Designing an antibody Fv against a DUF192 domain-containing protein

This site on the DUF192 domain-containing protein of an Acidobacteriota bacterium poses a mixed chemical problem. Aromatic and aliphatic side chains on its strands lie beside charged loops, so a binder must cover greasy surface while satisfying the polar groups it takes out of water.

Target: MELPPPSAFAPPPLYAINQTRQVFLATDVRKADGFFRRLCGLLATPAREFGFGHGLWIQPSRGVHMLGMRYPIDAVYVDEHNRVVHIEPQLQPWRLGAICKAAVSVLELPAGAVAATETQVGDEICFWCAAG

Starting Fv: VH: EVKLLESGPGLVAPSESLSITCTISGFSLSNHRISWIRQPPGKGLEWLGVIGSSGSTYFNSLFKSRLSITRDNSKSQVFLEMDSLQTDDTAMYYCAKGGKYSEIFYWGQGTSVTVSS VL: EIVMTQSPKFMSTSIGDRVNITCKATQNVNNFVTWYQQKPGQSPQALIFLTSHRDTGVPARFTGSGSGTDFTLTINNVKSEDLADYFCLQTYSYPFTFGSGTKLEIK

A model of the two together, with the target as the first chain:
Amino acid sequence: MELPPPSAFAPPPLYAINQTRQVFLATDVRKADGFFRRLCGLLATPAREFGFGHGLWIQPSRGVHMLGMRYPIDAVYVDEHNRVVHIEPQLQPWRLGAICKAAVSVLELPAGAVAATETQVGDEICFWCAAG
Amino acid sequence: EVKLLESGPGLVAPSESLSITCTISGFSLSNHRISWIRQPPGKGLEWLGVIGSSGSTYFNSLFKSRLSITRDNSKSQVFLEMDSLQTDDTAMYYCAKGGKYSEIFYWGQGTSVTVSS
Amino acid sequence: EIVMTQSPKFMSTSIGDRVNITCKATQNVNNFVTWYQQKPGQSPQALIFLTSHRDTGVPARFTGSGSGTDFTLTINNVKSEDLADYFCLQTYSYPFTFGSGTKLEIK
Repeated sequence: MELPPPSAFAPPPLYAINQTRQVFLATDVRKADGFFRRLCGLLATPAREFGFGHGLWIQPSRGVHMLGMRYPIDAVYVDEHNRVVHIEPQLQPWRLGAICKAAVSVLELPAGAVAATETQVGDEICFWCAAG
Repeated sequence: EVKLLESGPGLVAPSESLSITCTISGFSLSNHRISWIRQPPGKGLEWLGVIGSSGSTYFNSLFKSRLSITRDNSKSQVFLEMDSLQTDDTAMYYCAKGGKYSEIFYWGQGTSVTVSS
Repeated sequence: EIVMTQSPKFMSTSIGDRVNITCKATQNVNNFVTWYQQKPGQSPQALIFLTSHRDTGVPARFTGSGSGTDFTLTINNVKSEDLADYFCLQTYSYPFTFGSGTKLEIK
């Protein structure tokens, strides 16, 4: 993990699975649901700490910004039924991703994850806590 | 029920080509990647390569020059082709599919290929 | 390519014993390790996925642990039906690579 959790009570990480294609998107997904965490995103996370297997799930969100970022990412926009409604592959530093009215959250992944998993608009994403 | 079944020639002469068909049932092939793995007699498992849902492939570098993997979604089949076989290519050949929690989860029963003159 | 160095290659044990099988990766594979059991004459079957999660129906005596580069499959209270070959697999990056395998025999 790129930074220590902000407290000892940080929620456990999640898995993100492309259920349509039965392939993992990430196995260490952190949720950003507070105002400050949503605003900051990955700004303090070096690229070496955001490799395949990591993810940041921003909720609520209809878009993503890369202002201040030092490396590209893949952004996966999902609706209230966890279906992919938009994808920004290789979103470059200092760019703004699209605003998607149908989206309720954005899953940020290391650049190349979308291509490697062949994730497409319409796919269903399953978020799953490691309970077993 | 997810099933994969390999069908191959059994016996192949040295320097000839191998063709194996993986026939699947119990799921729609169109959204899924299929891996090929082999196991020489009494030895470990070797991952050969994968074909993705788009038809794109990735091959183990040791075999890349000799391998081809293709798919026909309408027939629910995936095909492995390997050229220039030698006796050390004798192995059990498997096709495999991922599951919800593992990239290689459902395995075929395997088909035995012996390379001998 | 990531090499998975598995040890031991061979282990002879008694019913009721505890067995540890290790895999070491040449680079960080996060938690993308799956353990397989292959009984004689059968295809491999998944036991443990994502390092530590048992597949449905796998007895609790099978546990997986580790992270990063060092991974262990532990079999507690070995039973006669555990006679098999065991393999690890990393799925962190292509090409996927298996460990060399461990043959477990029951005395």

All structures and outcomes here are computed predictions, and binding has not been measured. Numbering is sequential along each chain. Antibody residues are marked HC (heavy chain) or LC (light chain), and unmarked residues belong to the target.

The starting design is the first incumbent, or best design so far. Its HC Ser53 and HC Ser54 hydrogen-bond to Glu118, while HC Tyr101, LC Phe32 and LC Leu50 gather around Phe24.

Round 1. HC Ser53Asn + HC Ser56Asn + HC Ser102Asp + HC Glu103Phe ranks far worse than the incumbent. HC Ser53, in CDR-H2, hydrogen-bonds to Arg21 and Glu118, whereas the other replaced residues only graze the target. Asparagine may fit that polar junction poorly, but the variant has no reliable pose in which to check.

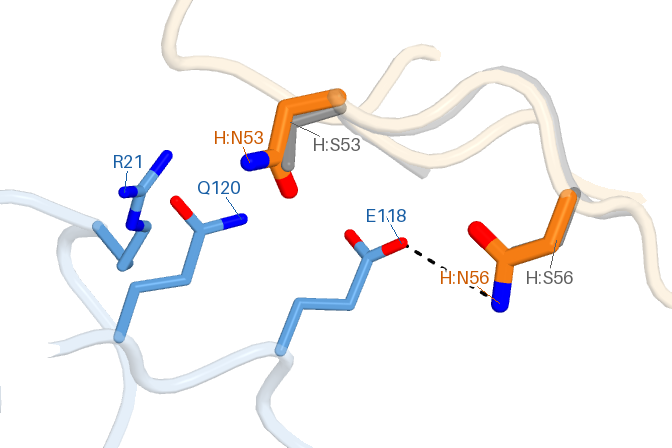
HC Ser53Asn + HC Ser56Asn, with old side chains gray, new ones orange, and target Arg21, Glu118 and Gln120 blue. Here and below, any dashes link polar atoms that lie close in one sampled model; only those that persist from model to model count as bonds in the text.

Round 2. HC Asn31Tyr + HC Tyr101Phe + LC Phe32Leu is predicted to be advantageous and becomes the incumbent. HC Tyr31 still rests on Thr20, and HC Phe101 keeps Ile17, Phe24 and Trp128, nonpolar neighbors that may prefer a ring without a hydroxyl. The smaller LC Leu32 retains Phe24 and Thr27 but releases Phe52 and Gly53. LC Tyr92 gains a hydrogen bond to the Phe52 backbone, while light-chain bonds to Thr27 and Tyr15 disappear. This mixed exchange does not clearly explain the gain.

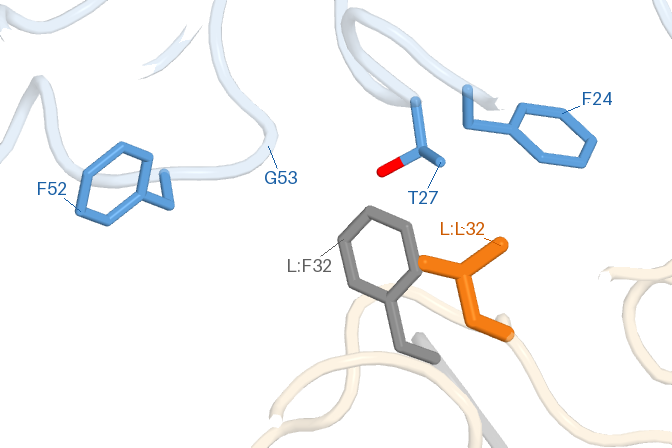
LC Phe32Leu with target Phe24, Thr27, Phe52 and Gly53.

Round 3. The calculation strongly disfavors HC Lys97Thr + HC Gly99Thr + LC Tyr92Ile. In the incumbent, HC Lys97 hydrogen-bonds to Gln22 and LC Tyr92 to the Phe52 backbone. Threonine lacks lysine's reach and isoleucine's side chain cannot hydrogen-bond, which may explain why the variant cannot be placed with confidence.

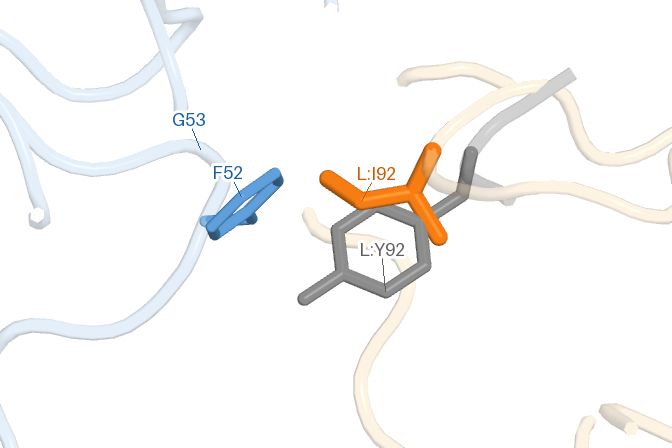
LC Tyr92Ile with target Phe52 and Gly53.

Round 4. HC Tyr31Phe + HC Arg33Ser + HC Ser54Asn + LC Tyr92Asn is predicted to be severely damaging. No dependable complex emerges. One suspect is the loss of HC Arg33, whose salt bridge to Glu118 and hydrogen bond to the Ala116 backbone use a charge and length that serine lacks. The LC Tyr92 ring against Phe52 also goes.

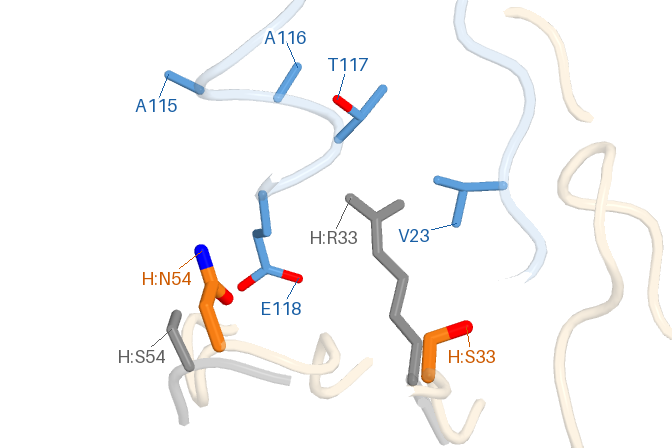
HC Ser54Asn + HC Arg33Ser laid onto the incumbent's pose, with target Val23, Ala116 and Glu118.

Round 5. HC Arg33Gln + HC Gly52Arg + HC Glu103Leu + LC Asn30Val ranks far better and is carried forward. The pose shifts, and HC Arg52 takes over the Glu118 salt bridge and Ala116 backbone bond, leaving HC Gln33 at the margin. In CDR-H3, HC Leu103 gives up glutamate's bond to the Phe24 backbone, lies against Ile17, Gln22 and Phe24, and pairs backbone to backbone with Gln22. HC Phe101 pairs likewise with Phe24, leaving Ile17 and Trp128 for Ala116 and Thr117. LC Val30 trades hydrogen bonds to Thr27 and Phe52 for contact with Phe24. Strand-like pairing with a preserved salt bridge plausibly explains the gain, though no single change can be credited.

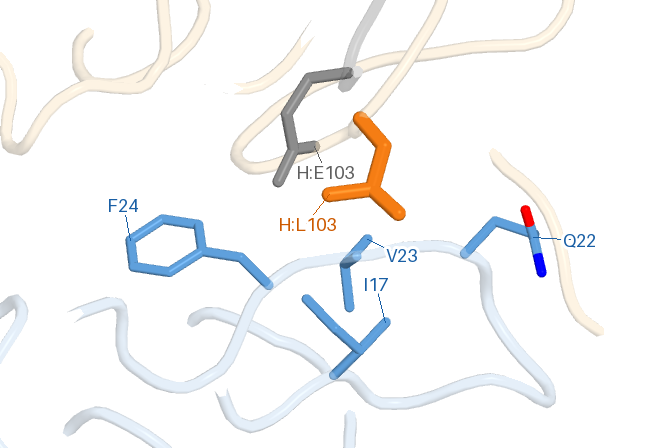
HC Glu103Leu with target Ile17, Gln22, Val23 and Phe24.

Round 6. HC Ser56Lys + HC Lys100Tyr + LC Ser93Asn is favored by the calculation and replaces the incumbent. Where HC Lys100 only brushes Val23, the tyrosine covers Ala116 and Thr117. HC Phe101 leaves those residues and reaches Gly53, while LC Val30 leaves Phe24 and bonds to Thr27 through its backbone. The other changed positions make no lasting contact before or after, so the new ring on the target's helix is the likeliest contributor, although it is not tested alone.

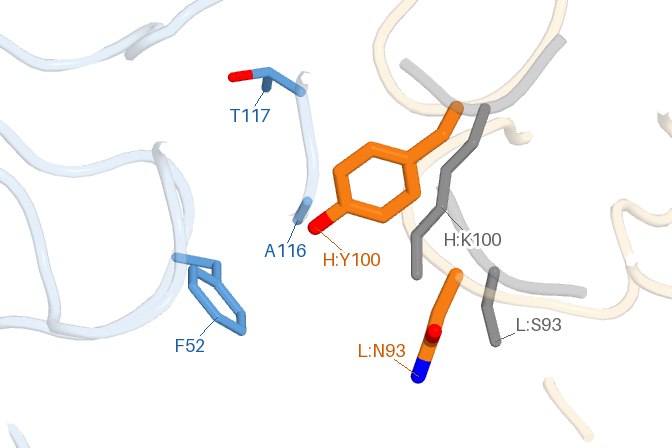
HC Lys100Tyr + LC Ser93Asn with target Phe52, Ala116 and Thr117.

Round 7. HC Phe101Tyr + HC Leu103Tyr + LC Val30Asn ranks much worse. HC Tyr101 keeps the backbone pairing but loses the packing against Phe24, Phe52 and Gly53. HC Tyr103 loses Val23 and the Gln22 backbone bond, and LC Asn30 bonds to Phe52 instead of Thr27. The larger, more polar side chains probably seat CDR-H3 less snugly.

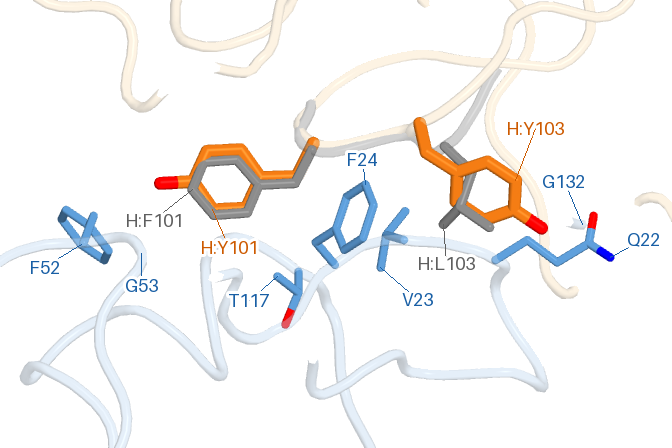
HC Phe101Tyr + HC Leu103Tyr with target Gln22, Val23, Phe24, Phe52 and Gly53.

Round 8. For HC Tyr31Trp + HC Ser53Gln + HC Phe101Ile + LC Phe49Trp, the predicted damage is large. The changes remove the ring lying against Phe24 and Phe52 and add bulk beside Thr20, beside Glu118, and where the framework residue LC Phe49 meets Phe24 and Trp128. Crowding is possible, but the pose is too uncertain to show it.

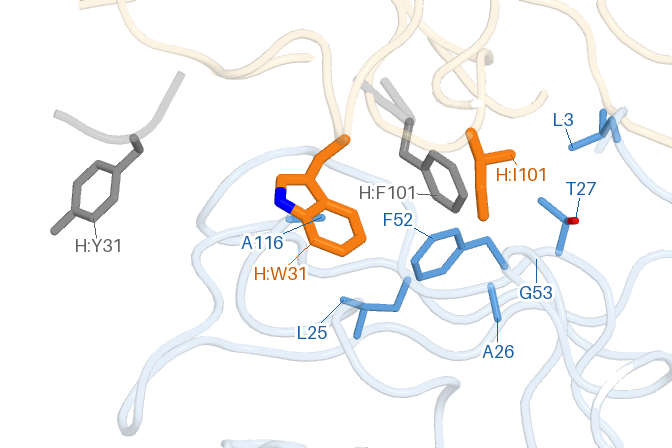
HC Phe101Ile + HC Tyr31Trp with target Leu25, Thr27, Phe52, Gly53 and Ala116.

Round 9. HC Tyr31Asn + HC Phe101Tyr + HC Leu103Asn is heavily disfavored. The Fv shifts, and HC Asn31 scarcely reaches Thr20. HC Tyr101 gains a hydrogen bond to the Gly53 backbone but loses Phe52, while HC Asn103 keeps only Phe24. Asparagine is close to leucine in size, so its polarity may be what suits this stretch of strand poorly.

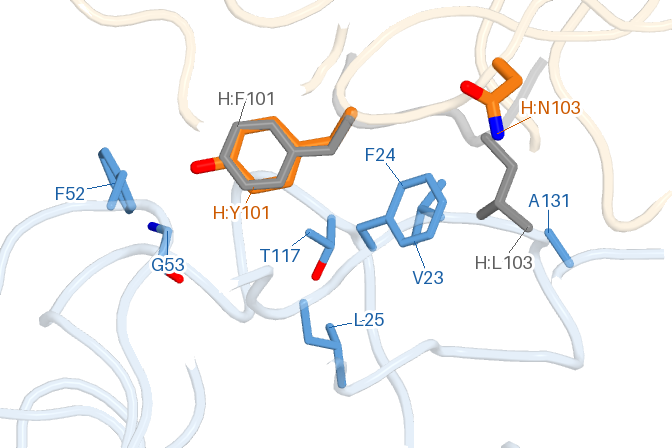
HC Phe101Tyr + HC Leu103Asn with target Val23, Phe24, Phe52 and Gly53.

Round 10. With HC Ser30Asn + HC Tyr31Gly + HC Phe101Trp + LC Val30Thr, the design ranks far worse. HC Trp101 keeps phenylalanine's contacts and adds Leu25. However, HC Gly31 has no side chain to lay on Thr20, LC Thr30 loses the Thr27 bond, and HC His32 and LC Tyr92 come away from Gln22 and Phe52, respectively. Extra central contact apparently cannot make up for loosened edges.

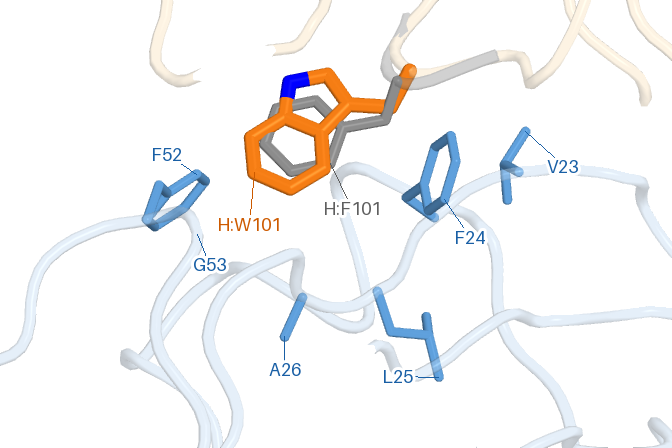
HC Phe101Trp with target Phe24, Leu25, Phe52 and Gly53.

Round 11. HC Ser54Asn + HC Leu103Phe + LC His53Thr + LC Tyr92Leu is predicted to be very damaging. HC Asn54 preserves the Glu118 bonds, and HC Phe103 adds Ile17 but forfeits the Gln22 backbone pairing. LC Thr53 lets go of Tyr15 and Trp128, and LC Leu92 of Phe52, suggesting that these smaller side chains cannot replace rings against the target's aromatics.

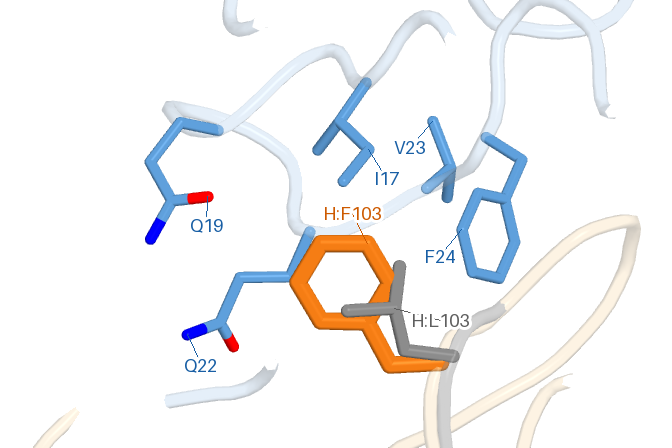
HC Leu103Phe with target Ile17, Gln22, Val23 and Phe24.

Round 12. HC Ser54Thr + HC Phe101Glu + LC Leu32Tyr + LC Tyr92Ile ranks far below the incumbent. CDR-H3 slips along the strand: HC Glu101 pairs with Gln22 instead of Phe24, and HC Tyr100 now meets Ile17, Gln22 and Phe24. Heavy-chain contacts with Thr20 and Arg21 are lost. A carboxylate is costly to bury among aromatic rings, which may drive the shift.

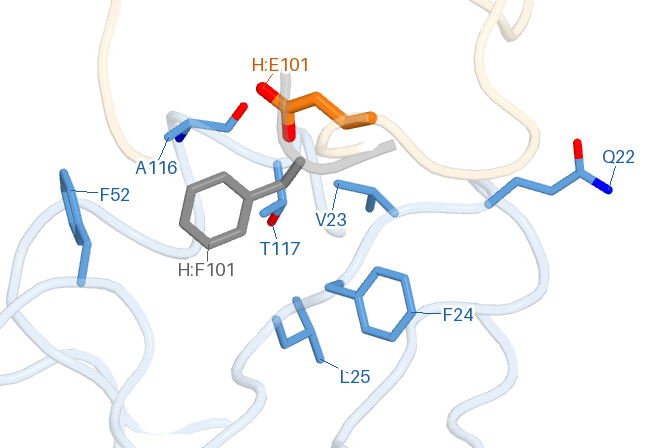
HC Phe101Glu with target Gln22, Val23, Phe24 and Phe52.

Round 13. HC Ser54Pro + HC Phe101Ile + LC Val30Phe is sharply disfavored by the calculation. Proline has neither a hydroxyl nor a backbone NH, and HC Pro54 touches Glu118 without serine's hydrogen bonds. The neighboring HC Ser53 backbone bond goes too. HC Ile101 stays paired with Phe24 but loses Phe52 and Gly53, while LC Phe30 finds Phe52 at the expense of Thr27 and Gly53. Both the polar and aromatic patches seem to suffer.

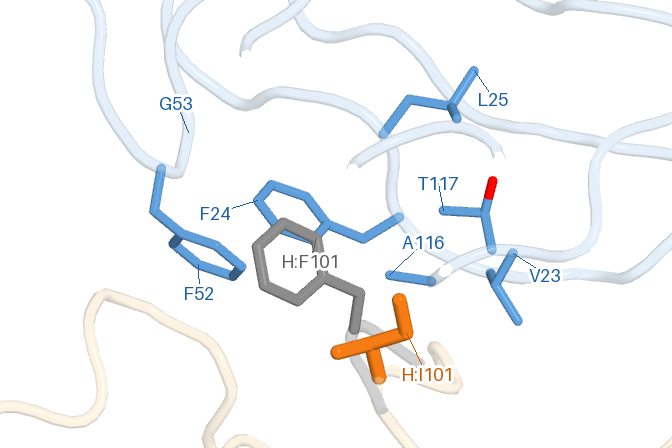
HC Phe101Ile with target Val23, Phe24, Phe52, Gly53 and Thr117.

Round 14. HC Ser54Arg + HC Phe101Tyr + LC Leu32Phe ranks much worse. HC Arg54 exchanges serine's side-chain hydrogen bond for a salt bridge to Glu118, and LC Phe32 keeps leucine's partners. Yet HC Tyr101 no longer packs against Phe24 or Gly53, and LC Val30 loses Thr27 and Gly53. The added charge pair does not appear to offset these losses.

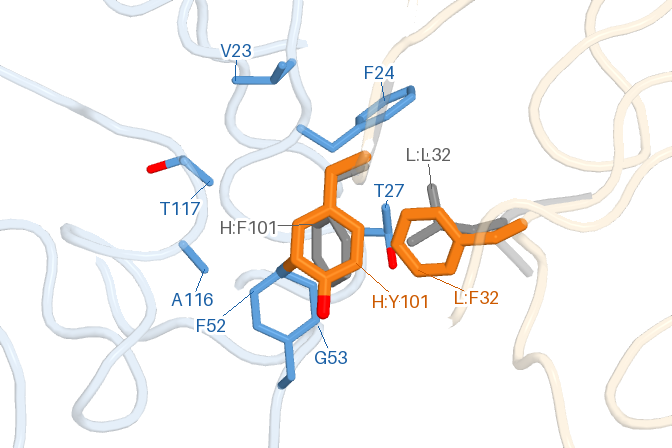
HC Phe101Tyr + LC Leu32Phe with target Phe24, Thr27, Phe52 and Gly53.

The best design overall is the round 6 incumbent, which combines the changes of rounds 2, 5 and 6. It ranks far better than the start, and its interface is predicted with confidence.

Final Fv: VH: EVKLLESGPGLVAPSESLSITCTISGFSLSYHQISWIRQPPGKGLEWLGVIRSSGKTYFNSLFKSRLSITRDNSKSQVFLEMDSLQTDDTAMYYCAKGGYFSLIFYWGQGTSVTVSS VL: EIVMTQSPKFMSTSIGDRVNITCKATQNVVNLVTWYQQKPGQSPQALIFLTSHRDTGVPARFTGSGSGTDFTLTINNVKSEDLADYFCLQTYNYPFTFGSGTKLEIK

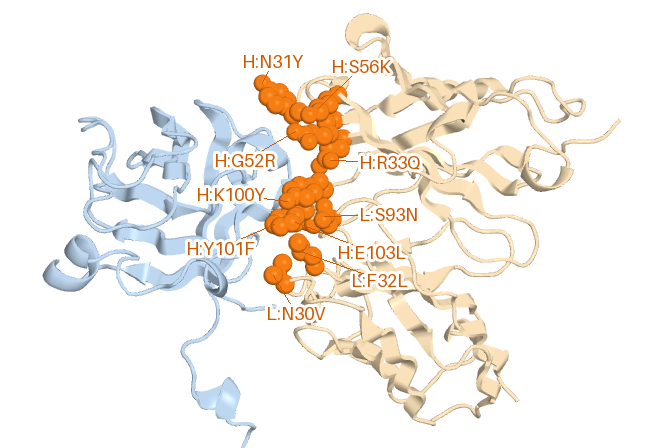
The final complex, with the target pale blue, the binder pale orange, and side chains that differ from the start as orange spheres.

The predictions favor a CDR-H3 that pairs with the target strand, HC Phe101 with Phe24 and HC Leu103 with Gln22, both offering nonpolar side chains while HC Tyr100 covers Ala116 and Thr117. At Glu118 they favor an arginine, here HC Arg52, beside the small hydrogen-bond donors HC Ser53 and HC Ser54. Aliphatic LC Val30, LC Leu32 and LC Leu50 suit the surface around Phe24 and Thr27. Rings complete the rim: HC Tyr31 and HC His32 along Thr20 to Gln22, LC Phe49 and LC His53 at Trp128, and LC Tyr92 at Phe52.

Because changes always come in groups, the cautions are inferences. Every variant that replaces HC Phe101 ranks far worse, even with tyrosine, as does every one that swaps HC Leu103 for an aromatic or polar residue. The predictions also argue against leaving Glu118 without its arginine or hydrogen-bond donors, and against trimming away the rings at the rim.